The starting design was a helical minibinder of 63 residues, modelled with its third helix lying against a VRR-NUC domain-containing protein from Marinobacter sp. All structures and outcomes described here were computed, with no measurements of affinity behind them.

Target sequence: MAKEKGLWLLLRENLEGIHLQRIETGMTGSGVPDVNGCGWGKEFWIELKEIHSGNQLTLRPMQVSWLAKRAMHGGQVFVLARKNDELKLFHIDSLSGIKELVSEGFKHKALVTLTKPYEWERLTGALLS

Starting design: MKKIYRQMLEVARKVQGKKGIEDSKLFADFEFFASIYEFFEDNGLPIDSAEEAIKDFKEYLEQ

The binder's Phe32, Phe33, Ile36, Tyr37, Phe39 and Phe40 covered a largely nonpolar surface across two target helices, one bearing Pro61, Val64 and Met72, the other Leu95 and Val102. Binder Asp29 formed a salt bridge with target Lys69, while Asp56 and Tyr60 of the binder's fourth helix rested on target Met62 and Lys69, respectively.

The first mutant changed isoleucine 21 to alanine, phenylalanine 39 to leucine and glutamate 59 to isoleucine. Ile21 had no lasting target contact, Phe39 lay against target Lys99 and Val102, and Glu59 grazed target Gly29 and Ser30. Predicted affinity decreased, and the starting design was retained. Leu39 kept the same partners and Ile59 reached target Met62, but binder Ile36 lost target Leu95. Shortening residue 21 may have loosened the binder's own packing, although no change was tested alone.

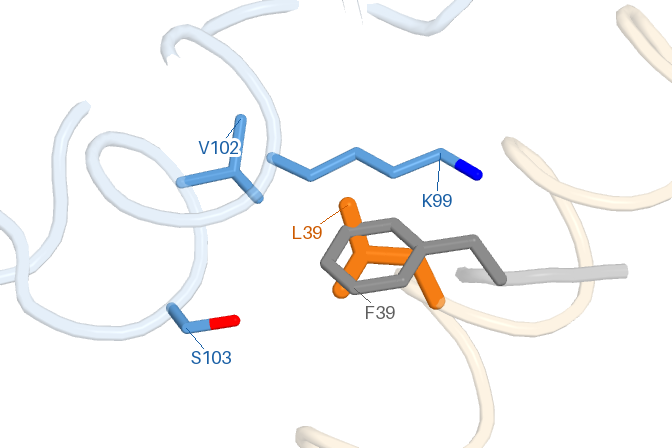
Phenylalanine 39 to leucine beside target Lys99, Val102 and Ser103, with the old side chain gray, the new one orange and target residues blue. Only one of the repeated predictions is pictured each time, with dashes for its possible hydrogen bonds; some don't hold up in repeat predictions, and the text doesn't count them.

The second mutant changed isoleucine 36 to lysine, tyrosine 37 to alanine and leucine 45 to valine. Ile36 sat among target Pro61, Val64, Ser65 and Leu95, Tyr37 touched target Pro61, and Leu45 met target Val102. It ranked far worse and was dropped. No reliable placement on the target emerged, plausibly because lysine would have buried a charge in the nonpolar center.

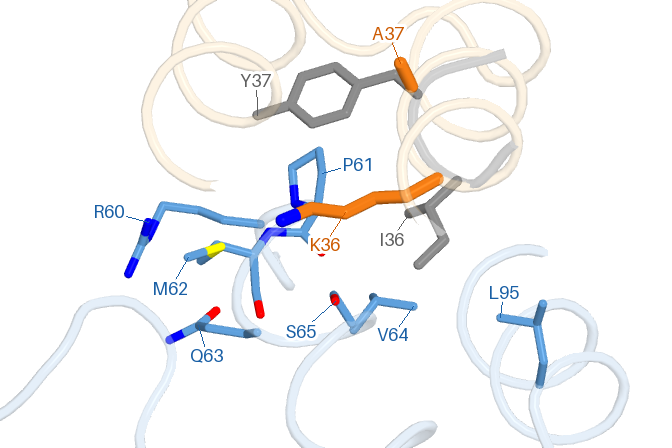
Isoleucine 36 to lysine and tyrosine 37 to alanine, overlaid on the earlier pose near target Pro61, Val64 and Leu95.

Next came phenylalanine 39 to leucine, phenylalanine 40 to tyrosine and glutamate 62 to lysine. Phe39 touched target Lys99 and Val102, Phe40 nestled against target Leu59, Arg60, Pro61 and Val64, and Glu62 had no regular target partner. This mutant was inferior by the score and was set aside. Its pose was uncertain, but tyrosine's hydroxyl may have lacked room or a hydrogen-bond partner.

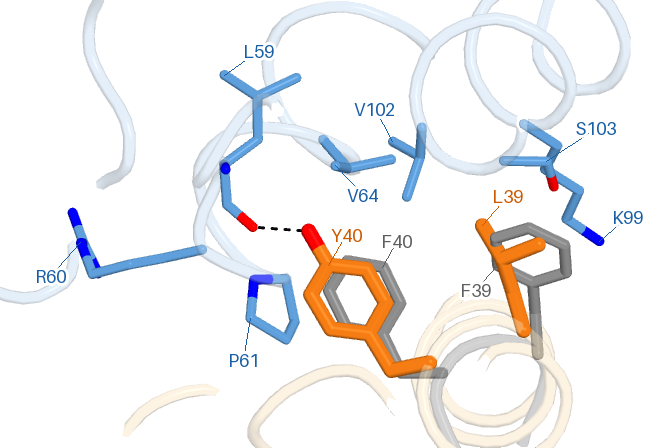
Phenylalanine 40 to tyrosine and phenylalanine 39 to leucine near target Pro61, Val64 and Val102.

The fourth mutant changed phenylalanine 32 to isoleucine, asparagine 43 to leucine and glutamine 63 to methionine. Phe32 contacted target Ser65, Ala68, Lys69, Met72 and Leu95, whereas Asn43 made no consistent contact and Gln63 only brushed target Ser30. Predicted affinity increased greatly, making this the best design so far. Ile32 kept target Met72 and Leu95, Leu43 met target Ser103, and Met63 lay on target Trp66 and Lys69. Binder Ser35 gained a hydrogen bond to target Lys99, and a backbone hydrogen bond joined binder Tyr60 to target Lys69. Replacing two peripheral amides with nonpolar side chains probably widened the interface, though the credit belonged to all three changes together.

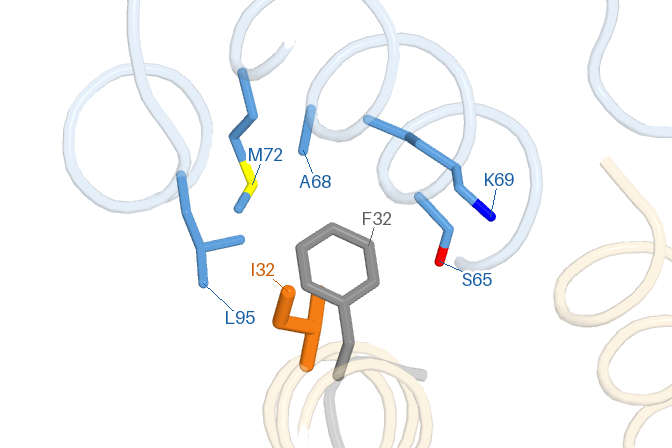
Phenylalanine 32 to isoleucine near target Ala68, Met72 and Leu95.

On that new background, the next mutant changed aspartate 29 to histidine, lysine 55 to methionine and glutamate 59 to glycine. Asp29 paired with target Lys69, Lys55 skimmed target Thr28, and Glu59 lightly touched target Thr28 through Ser30 and Met62. It was expected to be a much weaker binder and was discarded. No dependable pose was found. Losing the salt bridge and putting flexible glycine into a helix could both have contributed.

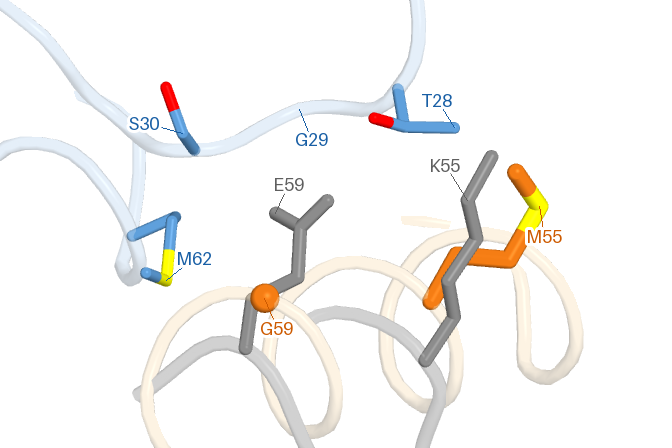
Glutamate 59 to glycine and lysine 55 to methionine near target Thr28, Ser30 and Met62.

Another mutant combined aspartate 29 to tyrosine, isoleucine 36 to valine and phenylalanine 40 to isoleucine. Asp29 held the salt bridge, while Ile36 and Phe40 shared target Pro61 and Val64, with Phe40 now also reaching target Val102. It ranked far below the best design so far. The complex could not be modelled with confidence; two smaller side chains may have underfilled the center just as the charge pair disappeared.

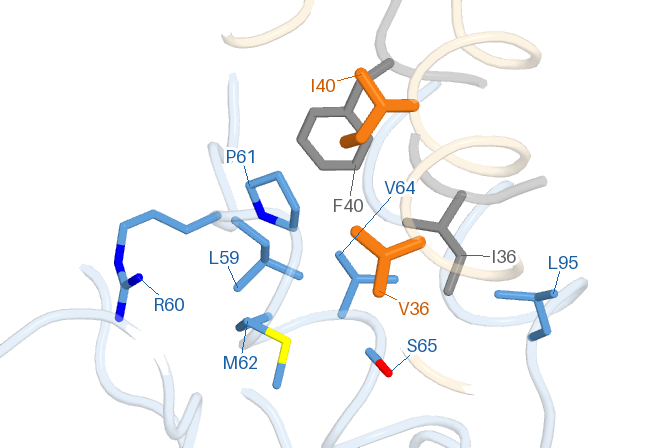
Isoleucine 36 to valine and phenylalanine 40 to isoleucine near target Pro61, Val64 and Leu95.

The seventh mutant changed phenylalanine 40 to leucine, leucine 43 to lysine and glutamate 59 to aspartate. Phe40 covered the patch around target Pro61, Leu43 touched target Ser103, and Glu59 grazed the target loop around Gly29. Predicted affinity decreased sharply, and none of the changes was kept. With the pose in doubt, reduced nonpolar coverage was one possible cause, and aspartate's poor fit to helices another.

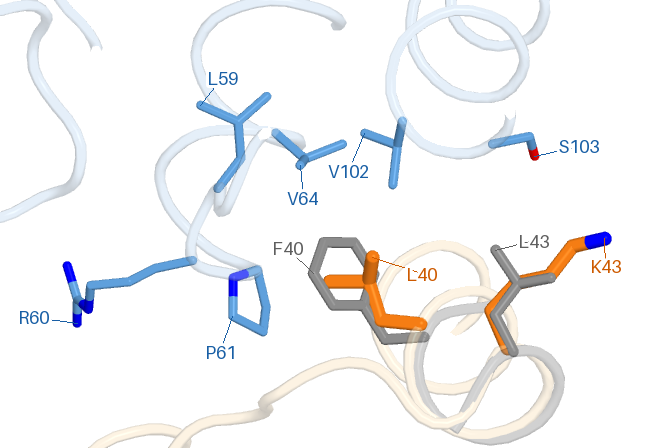
Phenylalanine 40 to leucine and leucine 43 to lysine near target Pro61, Val102 and Ser103.

Then came phenylalanine 33 to asparagine, phenylalanine 39 to lysine and phenylalanine 40 to leucine. Phe33 rested on target Ser65, Phe39 on target Lys99 and Val102, and Phe40 on the target's Pro61 patch. The mutant was far inferior by the score and was rejected. It found no convincing position, perhaps because removing three aromatic rings stripped too much from the binding face.

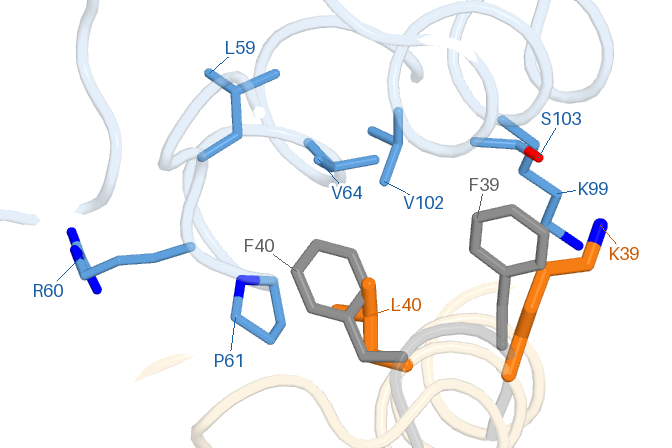
Phenylalanine 40 to leucine and phenylalanine 39 to lysine, overlaid on the earlier pose near target Pro61, Lys99 and Val102.

The ninth mutant changed phenylalanine 40 to methionine, aspartate 48 to glutamate and aspartate 56 to glutamate. Phe40 spanned target Leu59, Arg60, Pro61, Val64 and Val102, Asp48 brushed target Arg60 and Pro61, and Asp56 lay on target Met62. It ranked worse and was not adopted. Glu48 touched target Pro61 and Glu56 added a salt bridge to target Arg60, but Met40 held only target Pro61 and Val64, and binder Tyr60 lost its backbone hydrogen bond. The new charge pair apparently could not offset those losses.

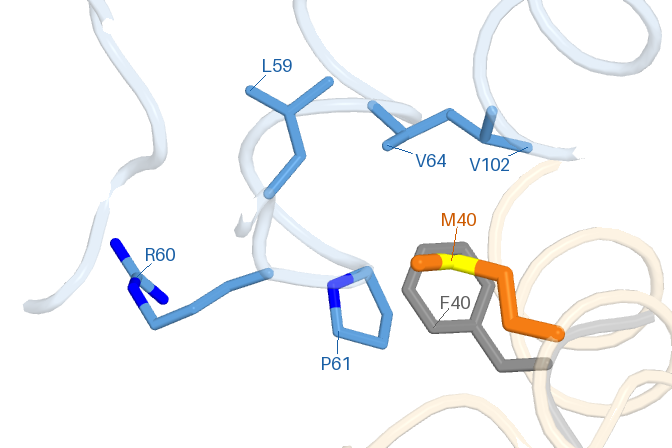
Phenylalanine 40 to methionine near target Leu59, Arg60, Pro61, Val64 and Val102.

The following mutant changed isoleucine 32 to glutamate, isoleucine 36 to glutamine and phenylalanine 39 to aspartate. Both isoleucines bordered target Leu95, and Phe39 lay along target Lys99 and Val102. Predicted affinity decreased steeply, so the changes were abandoned. No trustworthy pose resulted. Polar groups are costly to remove from water, and this greasy surface likely offered little in return.

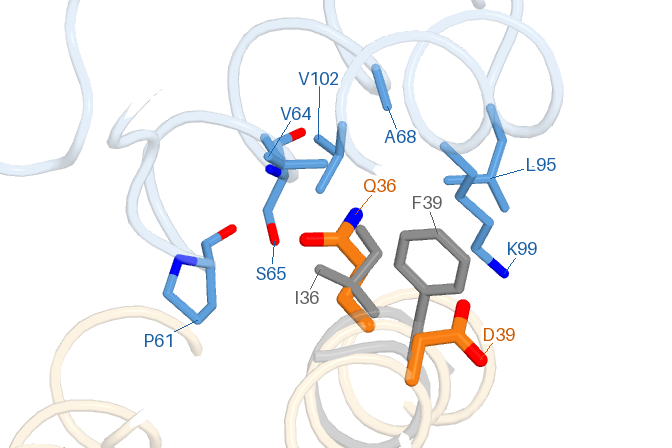
Isoleucine 36 to glutamine and phenylalanine 39 to aspartate, overlaid on the earlier pose near target Val64, Leu95 and Lys99.

The eleventh mutant changed glutamate 10 to alanine, phenylalanine 39 to leucine and glutamate 59 to isoleucine. Glu10 lay outside the interface, Phe39 met target Lys99 and Val102, and Glu59 skimmed target Met62 and the target's Gly29 loop. It was expected to be a stronger binder and became the best design so far. Leu39 preserved both contacts, Ile59 and binder Phe33 settled on target Met62, and binder Leu43 reached target Val102, although binder Asp29 lost its salt bridge. Better nonpolar coverage of Met62 may have helped. Two of these changes had also appeared in the first mutant, so the difference presumably lay in the accompanying alanine or the altered background.

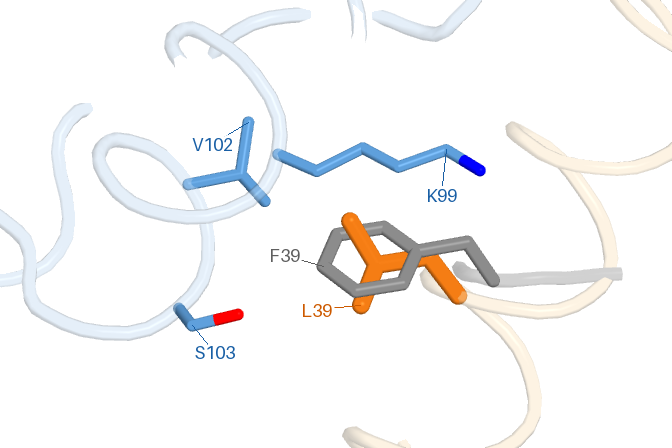
Phenylalanine 39 to leucine near target Lys99, Val102 and Ser103.

From there, a mutant changed arginine 13 to lysine, aspartate 48 to asparagine and serine 49 to proline. None of these residues contacted the target consistently. It ranked far worse and was dropped. Its placement was unreliable, and contacts did not explain the result, though proline might have distorted the loop before the binder's fourth helix.

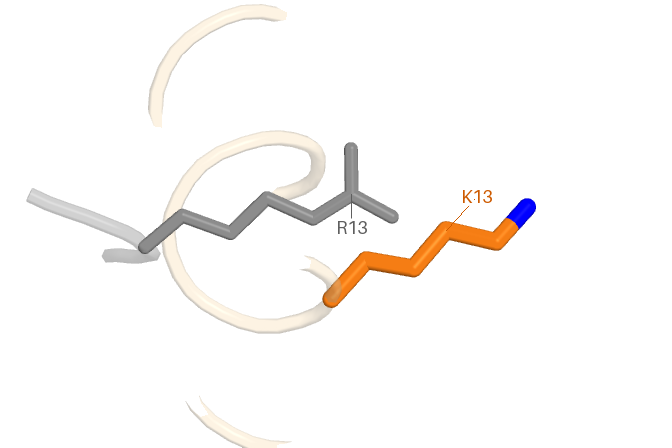
Arginine 13 to lysine, overlaid on the earlier pose, with no target residue near enough to draw.

The next changes were leucine 39 to glutamate, leucine 45 to asparagine and aspartate 56 to glycine. Leu39 touched target Lys99 and Val102, Leu45 now lay on target Gln56, and Asp56 met target Met62. This mutant was expected to be a far weaker binder and was discarded. No clear pose emerged. Any attraction between glutamate and target Lys99 was probably outweighed by lost nonpolar packing or a floppier fourth helix.

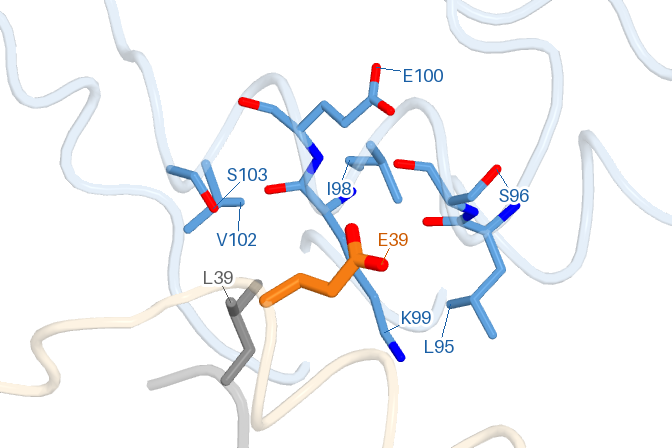
Leucine 39 to glutamate, overlaid on the earlier pose near target Leu95, Lys99 and Val102.

The fourteenth mutant changed isoleucine 36 to leucine, leucine 43 to phenylalanine and leucine 61 to valine. Ile36 occupied the center by target Val64, Leu43 touched target Val102 and Ser103, and Leu61 grazed target Lys69. By the score it was greatly inferior, and it was set aside. The pose was uncertain even though all three positions stayed nonpolar, suggesting that side-chain shape mattered too.

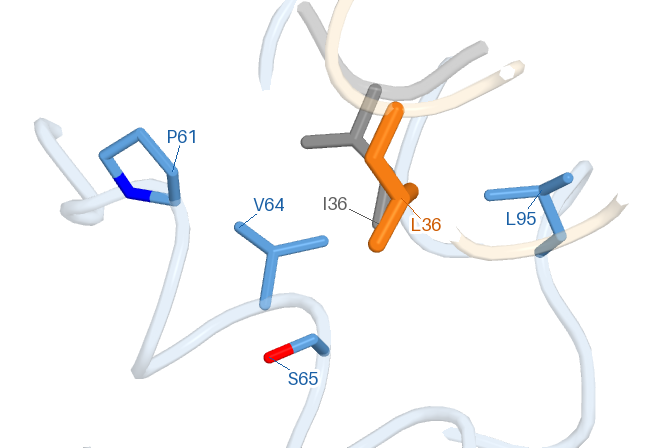
Isoleucine 36 to leucine among target Pro61, Val64, Ser65 and Leu95.

Another mutant changed isoleucine 32 to phenylalanine, tyrosine 37 to phenylalanine and methionine 63 to tyrosine. Ile32 touched target Met72 and Leu95, Tyr37 met target Pro61, and Met63 lay on target Trp66 and Lys69, with a backbone hydrogen bond to the latter. Predicted affinity decreased greatly, leaving the best design so far unchanged. Phe37 kept its partner, but Tyr63 held only target Trp66. Phe32 traded target Met72 for target Ala68 and Lys99, and binder Ile36 lost target Leu95. The bulkier rings may have disturbed the neighboring fit.

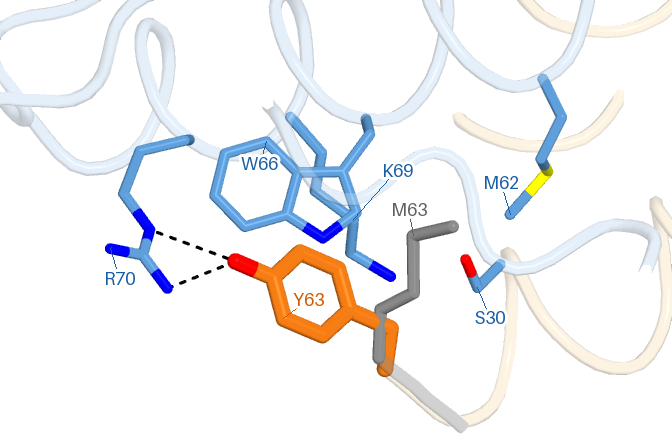
Methionine 63 to tyrosine near target Met62, Trp66 and Lys69.

The sixteenth mutant changed arginine 13 to lysine, glycine 20 to leucine and lysine 25 to glutamate. None had a lasting partner on the target. It ranked better and became the best design so far. The new residues also stayed off the interface, so contacts gave no explanation. Replacing glycine may have steadied the binder's second helix, or glutamate may have suited the positive charge of target Lys69 from a distance.

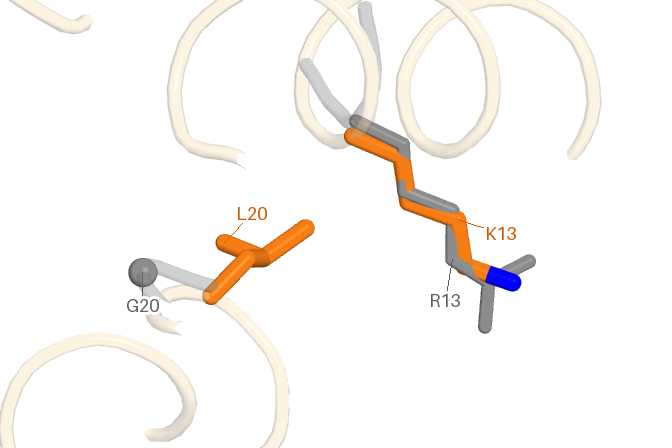
Arginine 13 to lysine and glycine 20 to leucine, with no target residue near enough to draw.

That design then received isoleucine 36 to glutamine, tyrosine 37 to phenylalanine and phenylalanine 40 to glutamate. All three original residues touched target Pro61, and Ile36 and Phe40 also covered target Val64. The mutant ranked far worse and was rejected. It could not be placed reliably, most likely because an amide and a charge now faced the nonpolar center.

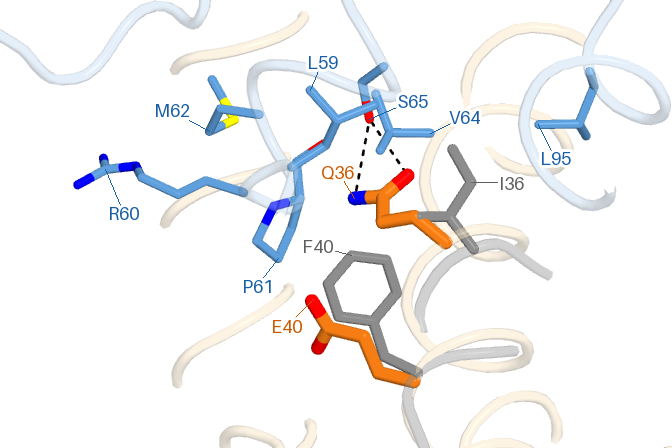
Isoleucine 36 to glutamine and phenylalanine 40 to glutamate near target Pro61, Val64 and Leu95.

The eighteenth mutant changed phenylalanine 33 to isoleucine, tyrosine 37 to leucine and leucine 43 to methionine. Phe33 lay on target Met62 and Ser65, Tyr37 on target Pro61, and Leu43 on target Val102 and Ser103. Predicted affinity decreased sharply, and the changes were not kept. The pose was doubtful, but branched side chains may have been poor substitutes for flat rings, which often pack well against proline and methionine.

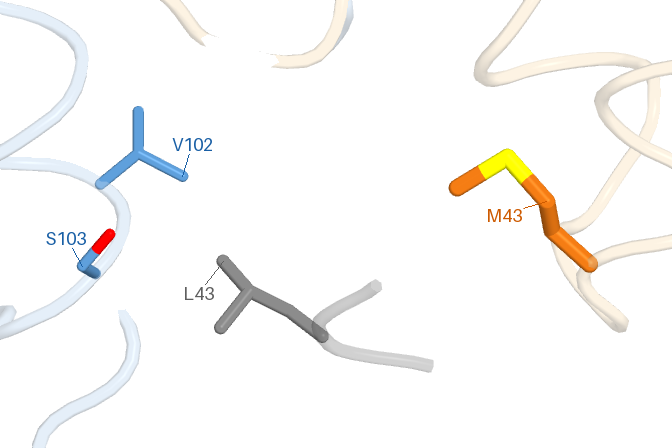
Leucine 43 to methionine, overlaid on the earlier pose near target Val102 and Ser103.

The best design overall was the sixteenth mutant, which also carried the changes of the fourth and eleventh. It ranked far better than the start, and its interface was predicted with confidence.

Final design: MKKIYRQMLAVAKKVQGKKLIEDSELFADFEIFASIYELFEDLGLPIDSAEEAIKDFKIYLEM

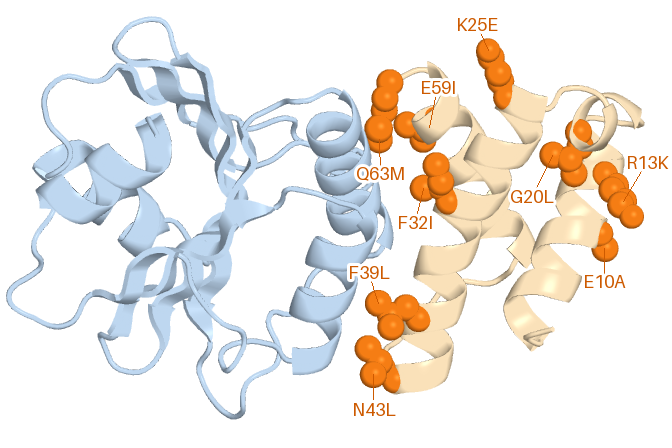
The whole final complex, with the target pale blue, the binder pale orange and side chains that differ from the start as orange spheres.

For this target, the predictions favored a closely fitted nonpolar helix face. Binder Ile36 and Phe40 formed its center over target Pro61 and Val64, flanked by aromatic Phe33 and Tyr37. Every mutant that altered one of these ranked worse, though always alongside other changes. Around them, the favored binder had medium-sized nonpolar side chains: Ile32 against target Met72 and Leu95, Leu39 and Leu43 against target Val102, Ile59 against target Met62, and Met63 against target Trp66. Hydrogen bonds tied binder Ser35 to target Lys99 and, through backbone atoms, binder Tyr60 and Met63 to target Lys69. The predictions argued against charges or amides in the center, smaller or reshaped side chains at binder positions 36 and 40, new glycine or proline in or just before the fourth helix, and giving up close packing for a salt bridge.